User: The target is bacterial 50S ribosomal protein L17.

Target sequence: MRHRRRYKKLRRYSEHRLSMLRTLFKNILNSPKLEIVTTLARAKALVNYSSKYITFAKKAAKIKELLNNAPEEEKNKLKTQLVNFSRKMYSVLRDRKMVKALIDLGVVLNSAKKGESGSVGGYFKIYKLGFRRGDAAPVALVKLVS

Starting binder: EMSQEEKMDAMADLLNSGKYSYEEIKAYMDAIGFDFEGYLIDMGAEDEESREKLISVFGMTEEQIDALFAAQ

A model of the two together, with the target as the first chain:
Amino acid sequence: MRHRRRYKKLRRYSEHRLSMLRTLFKNILNSPKLEIVTTLARAKALVNYSSKYITFAKKAAKIKELLNNAPEEEKNKLKTQLVNFSRKMYSVLRDRKMVKALIDLGVVLNSAKKGESGSVGGYFKIYKLGFRRGDAAPVALVKLVS
Amino acid sequence: EMSQEEKMDAMADLLNSGKYSYEEIKAYMDAIGFDFEGYLIDMGAEDEESREKLISVFGMTEEQIDALFAAQ
């Protein structure tokens, strides 16, 4: 019951917030430098939201690597796992080219051994971009570290 | 009339597009009434990392940065 009430209230905010976070995630992946400028609050939310999809990409990239040399009896299981991770990424990105690009990023991150400690947010760096003297909300540069 | 938050969002959109030079962004921000030079002075004066972002994020040259701080 407690989770159900919290879910209903957060679902309203979560729908609008999730839409914004999906857009930010797509924008950072489409950026040539893998970086975007946004408010500091949105930057922190983006990191929390997107880190699991980066982990899915790393897992999908590993499965693709294993498929190159897998015995035939294991190929069907690996292909099913790859499809499952790809669908999870597609549910957010809604673009097959972006899913492919995200998996390709997973290959790069695996080679650099990013995220091996299991640290959430280990894929991003947030740089504060100055504060005005009591003016607007702080902005930040969010970079996907590859 | 745009709020300060709306002006900051416009700045972020221009930067994220990757299509505009520093001078073009400055011209737009000036036109909507944002104190862009004041913002950049404050950011660049905060620390060396923030000053470097004037180049890497806003596309300023060293000459433009020097002129910015020389203008008081």
């Amino acid at each position: 019951m407690r989770h159900r009430r919290r879910y209903k209230k957060l679902r309203r905010y979560s729908e609008h917030r999730l839409s914004m976070l999906r857009t930010l995630f797509k924008n950072i992946l489409n950026s040539p430098k893998l970086e975007i400028v946004t408010t500091l609050a949105r930057a922190k939310a983006l990191v929390n939201y997107s880190s699991k999809y980066i982990t899915f990409a790393k897992k999908a990239a590993k499965i693709k690597e294993l498929l190159n040399n897998a015995p035939e009896e294991e190929k069907n299981k690996l292909k099913t796992q790859l499809v499952n991770f790809s669908r999870k990424m597609y549910s957010v990105l809604r673009d097959r080219k972006m899913v492919k690009a995200l998996i390709d990023l997973g290959v790069v991150l695996n080679s650099a051994k990013k995220g091996e400690s299991g640290s959430v947010g280990g894929y991003f760096k947030i740089y504060k971009l100055g504060f005005r003297r009591g003016d607007a909300a702080p902005v930040a540069l969010v970079k996907l570290v590859s | 009339e745009m709020s300060q938050e709306e002006k900051m969002d416009a700045m972020a959109d221009l930067l994220n597009s990757g299509k505009y030079s520093y001078e073009e962004i400055k011209a737009y921000m000036d036109a909507i009434g944002f104190d862009f030079e004041g913002y950049l002075i404050d950011m660049g004066a905060e620390d060396e990392e923030s000053r470097e972002k004037l180049i890497s994020v806003f596309g300023m040259t060293e000459e433009q940065i020097d002129a910015l701080f020389a203008a008081q």

All structures and outcomes here come from computational prediction, and none is measured.

What does F34Y do to the binder?

Expert: It comes out ahead in the prediction and becomes the incumbent. The starting design has no reliable placement on the target, whereas Tyr34, in a binder loop, hydrogen-bonds to target Asp135. The added hydroxyl probably gives the ring a polar anchor that phenylalanine cannot offer.

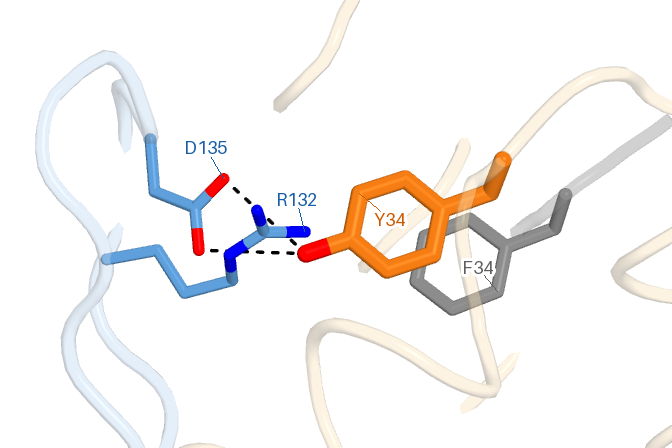
F34Y near target Arg132 and Asp135, with the old side chain gray, the new one orange and target residues blue. In every panel, a dashed line is a polar contact in that particular model; a bond that most other predictions lack is treated as absent in the text.

User: What about K53V, in helix 4?

Expert: This candidate is predicted to bind far worse, so Lys53 stays. The lysine lies against target Tyr127, Leu129 and Leu141, and with valine the binder no longer docks convincingly. Lysine's long hydrocarbon stem likely covers this hydrophobic strand surface in a way that short, branched valine cannot.

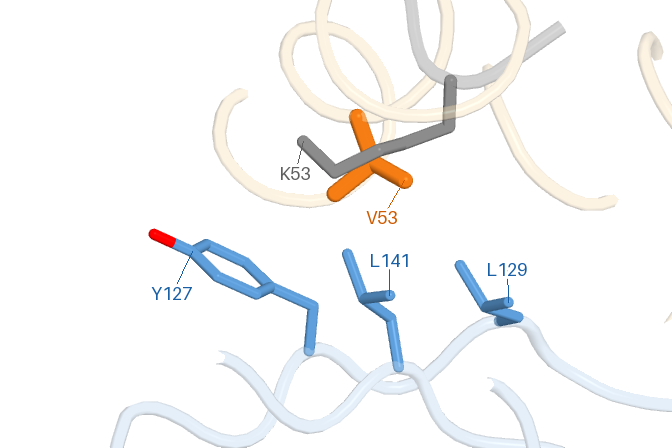
K53V with target Tyr127, Leu129 and Leu141.

User: How does D42S in helix 3 fare?

Expert: It falls behind the incumbent in the prediction and is dropped. Binder Asp42 forms a salt bridge with target Arg132, while serine only grazes that arginine and Phe131. Losing the charge pair plausibly costs something in this design.

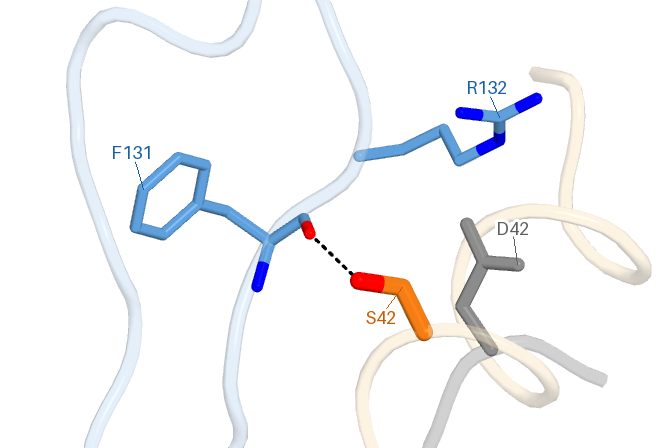
D42S beside target Phe131 and Arg132.

User: And G38E, in the same helix?

Expert: Predicted binding is worse, and Gly38 is retained. The glycine just brushes target Arg132, but glutamate finds no stable partner, and binder Asp35 and Asp42 both lose their salt bridges to that arginine. A larger, acidic side chain may crowd or repel those neighbors.

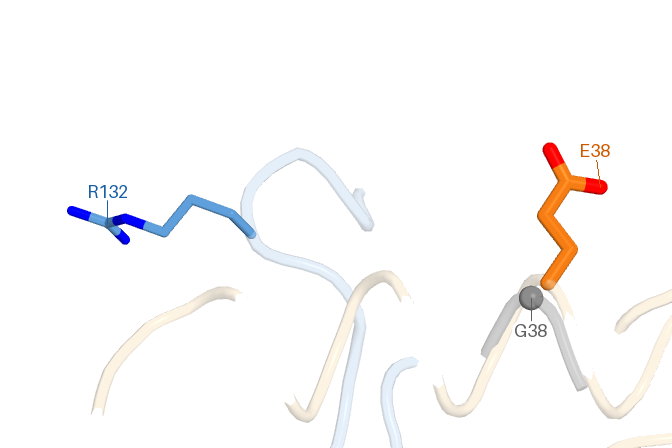
G38E and target Arg132.

User: What happens with M8Q/A12I in helix 1?

Expert: The pair comes out ahead in the prediction and is carried forward. Gln8 keeps methionine's contact with target Val139 and adds a hydrogen bond to the backbone of Ala137. Ile12 extends alanine's packing on target Val37 to Thr38. Elsewhere, binder Tyr39 gains target Phe131, while binder Met11 and Val57 lose contact with Val139 and Leu129, respectively. Either the new hydrogen bond or the fuller packing could be responsible.

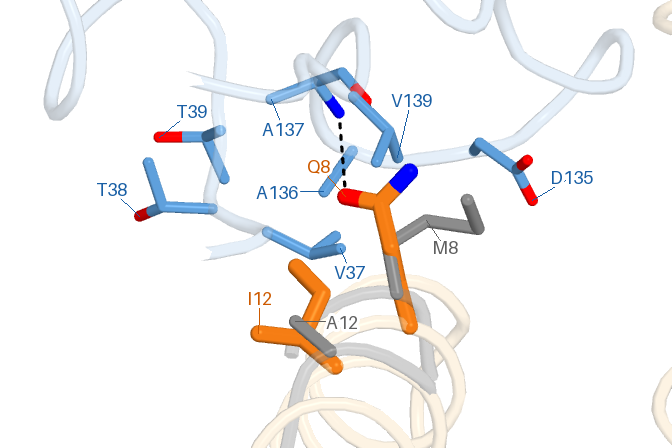
M8Q/A12I with target Val37, Thr38, Thr39, Asp135, Ala136, Ala137 and Val139.

User: On that design, what does D42L do?

Expert: It is predicted to bind worse and is set aside. Leucine rests against target Arg132 but gives up aspartate's salt bridge. A bulky nonpolar group seems a poor substitute beside this charged loop residue.

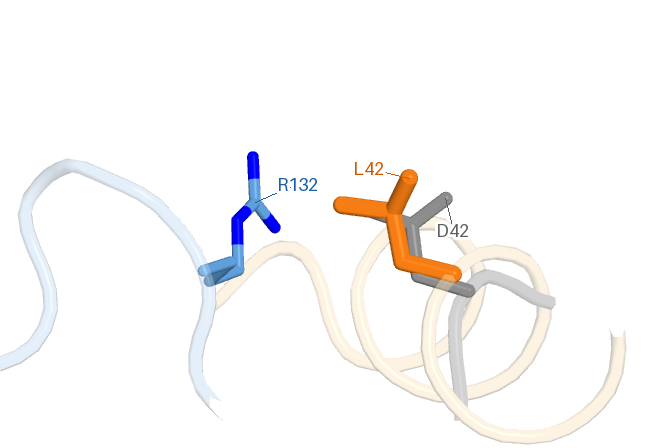
D42L next to target Arg132.

User: And D42S, now with Gln8 and Ile12 present?

Expert: This time it comes out ahead in the prediction, making a new incumbent. Serine again trades the salt bridge for a faint contact with target Arg132. However, binder Gln4 now hydrogen-bonds to the backbone of target Gly134, and Gln8 packs against Ala136 and bonds to its backbone. Gln8 leaves target Val139, and binder Tyr39 leaves Phe131. The small side chain may let the edited helix 1 settle against the target loop, which would explain why the same edit fares differently here.

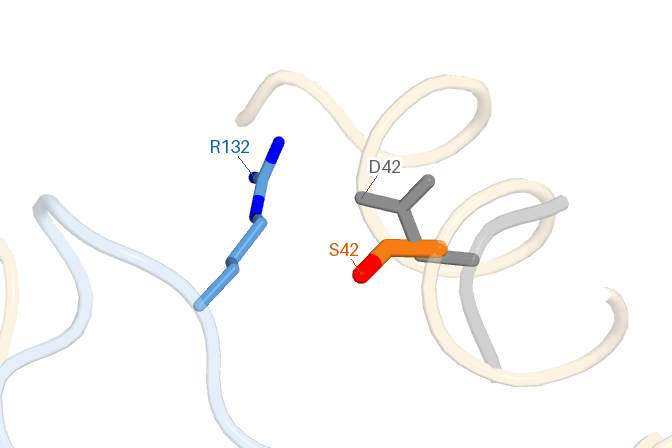
D42S alongside target Arg132.

User: What is the result of Q8V/V57Y?

Expert: The prediction puts it far behind, and neither edit is kept. Val8 still touches target Asp135 but cannot make glutamine's hydrogen bonds to the Ala136 and Ala137 backbone, and binder Gln4 loses its bond too. In helix 4, Tyr57 keeps valine's contact with target Leu141 and adds Glu35, while binder Tyr39 shifts its backbone partner from Leu129 to Gly130. The lost loop bonds are a likely cause, though the bulkier tyrosine may contribute.

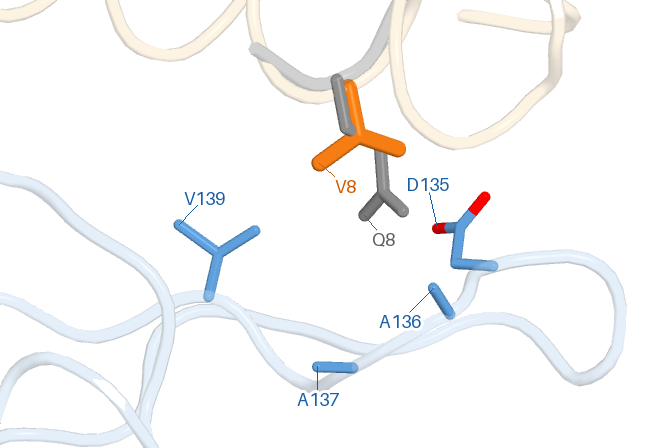
Q8V with target Asp135, Ala136, Ala137 and Val139.

User: How about I12L/S42A?

Expert: This candidate is predicted to bind worse, leaving the incumbent in place. Leu12 meets the same target residues as isoleucine, Val37, Thr38 and Val139, while Ala42 lacks serine's light touch on Arg132. Binder Gln4 and Gln8 lose their hydrogen bonds to the Gly134 and Ala136 backbone. Either edit might nudge helix 1 out of position.

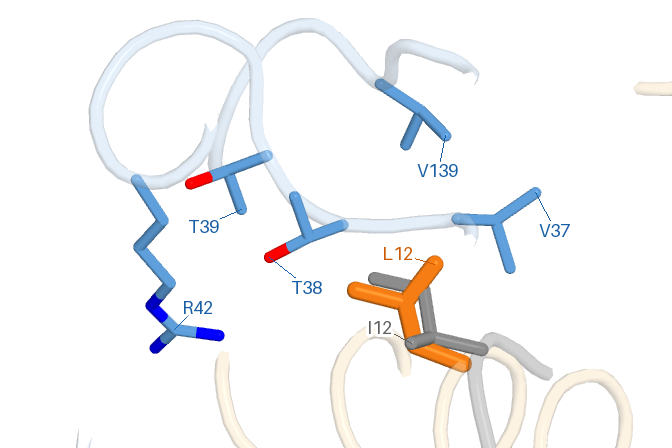
I12L with target Val37, Thr38, Thr39, Arg42 and Val139.

User: What does Q8L/D35R give?

Expert: It lands far behind in the prediction and is discarded. Leu8 packs against target Val139 but forfeits glutamine's backbone hydrogen bonds, and binder Gln4 loses its own. Binder Asp35, in a loop, holds target Arg132 through a salt bridge and a backbone hydrogen bond, whereas arginine hardly reaches it. Like charges probably repel here, though the two edits cannot be separated.

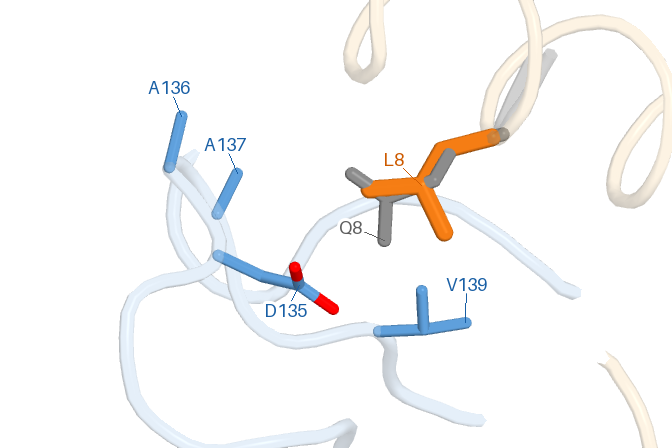
Q8L with target Asp135, Ala136, Ala137 and Val139.

User: And I12V/Y39W?

Expert: Predicted binding is far worse, so both edits are dropped. In the incumbent, Ile12 covers target Val37, Thr38 and Val139, while Tyr39 in helix 3 lies against Arg132 and hydrogen-bonds to the Leu129 backbone. The candidate has no dependable binding position. Valine may underfill its site, tryptophan may overfill its own, or both.

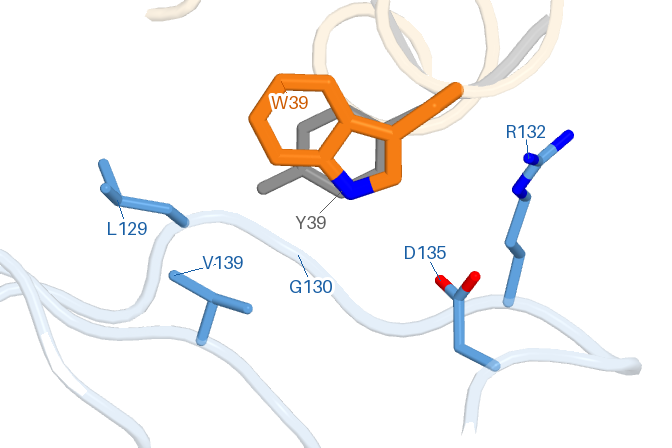
Y39W, laid onto the earlier design's pose, with target Leu129, Gly130, Arg132, Asp135 and Val139.

User: What follows from E5Y/S56N?

Expert: It comes out far behind in the prediction and is not adopted. Glu5 in helix 1 packs against target Ala136, while tyrosine only skims Arg132 and Arg133. In helix 4, Ser56 barely reaches target Lys33, whereas asparagine packs against and hydrogen-bonds to Tyr127. The whole binder sits differently, so that new bond belongs to another arrangement, and the contacts do not show which edit causes the move.

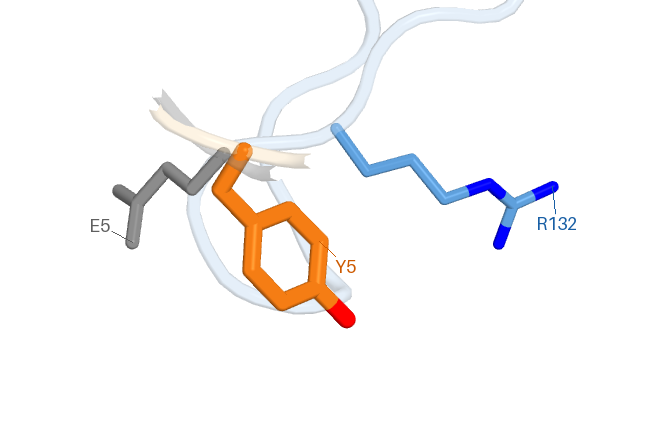
E5Y near target Arg132, with the old binder laid onto the new pose.

User: How does Y39M/I41L, in helix 3, compare?

Expert: It is predicted to bind better and takes over as the incumbent. Met39 gives up tyrosine's hydrogen bond to the target Leu129 backbone but spreads across Gly130, Phe131 and Arg132. Binder residue 41 has no lasting target contact either way. Binder Gln8 exchanges its Ala136 contacts for a hydrogen bond to Asp135 and packing on Val139, and Gln4 now rests on Gly134 without bonding to it. Flexible methionine may follow the target surface more closely, although Leu41 could help indirectly.

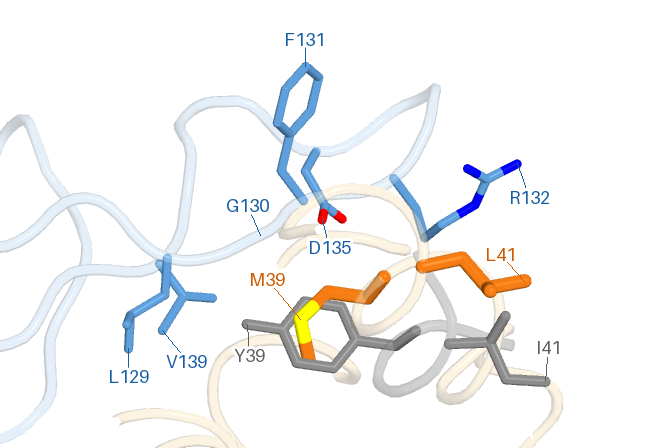
Y39M/I41L with target Leu129, Gly130, Phe131, Arg132, Asp135 and Val139.

User: What does E5N do?

Expert: It comes out about level in the prediction, so Glu5 remains. Glutamate's salt bridge with target Arg42 gives way to a hydrogen bond from asparagine to Arg132. Binder Gln8 loses target Asp135, while binder Asn16 and Ser42 pick up Ile36 and Phe131, respectively. The gains and losses appear to cancel.

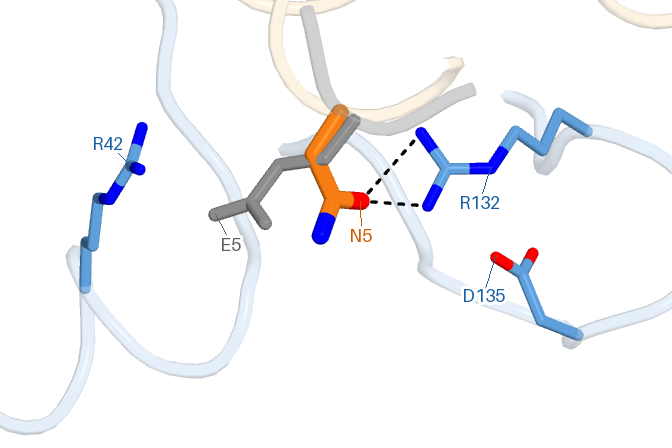
E5N with target Arg42, Arg132 and Asp135.

User: What about Q8Y/F58V?

Expert: This pair is predicted to bind far worse and is rejected. Gln8 hydrogen-bonds to target Asp135 and the Ala137 backbone, and Phe58 in helix 4 packs against target Leu129. With both replaced, no credible docking remains. Tyrosine may be too bulky for the loop and valine too short for Leu129, but their effects are entangled.

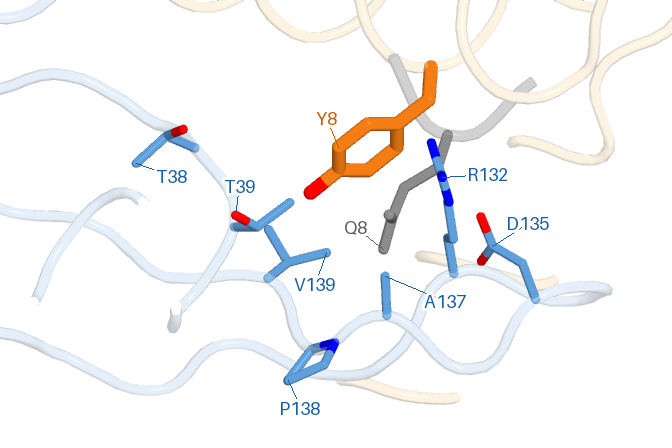
Q8Y with target Thr38, Thr39, Arg132, Asp135, Ala137, Pro138 and Val139.

User: And S50Q, in helix 4?

Expert: Predicted binding is essentially unchanged, and the incumbent stands. Ser50 has no consistent target contact, and glutamine only grazes target Lys128, suggesting a peripheral position. Binder Gln4 gains a hydrogen bond to Arg132 but leaves Gly134, and Gln8 loses Asp135, with no evident net effect.

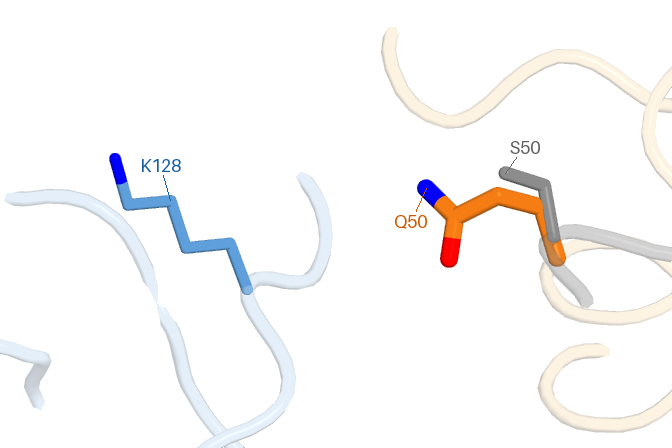
S50Q beside target Lys128.

User: Which design is best overall, and what does this target want?

Expert: The best carries M8Q/A12I/F34Y/Y39M/I41L/D42S. It has a confidently modelled interface and is predicted to bind far better than the start.

Final binder: EMSQEEKQDAMIDLLNSGKYSYEEIKAYMDAIGYDFEGMLLSMGAEDEESREKLISVFGMTEEQIDALFAAQ

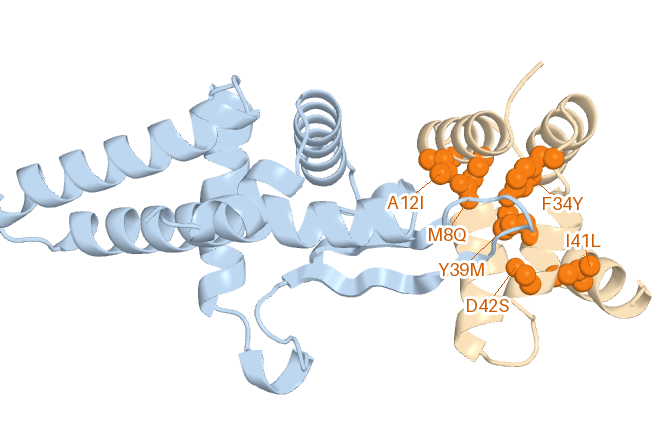
The final complex, with the target pale blue, the binder pale orange and side chains that differ from the start as orange spheres.

The predictions favor polar partners for the target loop from Arg132 to Ala137. Binder Tyr34, Gln4 and Gln8 hydrogen-bond to Asp135, Gln8 also bonds to the loop backbone, and binder Asp35 pairs with Arg132. Binder Glu5 and Asp9 pair with target Arg42, although asparagine serves about equally at position 5.

On the target's strands, they favor nonpolar packing with enough reach: binder Ile12 on Val37 and Thr38, Phe58 on Leu129, and the long stem of Lys53 across Tyr127, Leu129 and Leu141. Near target Phe131 and Arg132, they favor flexible methionine at binder position 39, tested only with Leu41, and small, polar serine at 42, which helps only once helix 1 is edited.

They argue against valine at binder position 53, glutamate at 38 and leucine at 42. Replacing Gln8 with a nonpolar or aromatic residue, reversing the charge at 35 or placing tryptophan at 39 also looks unfavorable, though each appears only alongside another edit.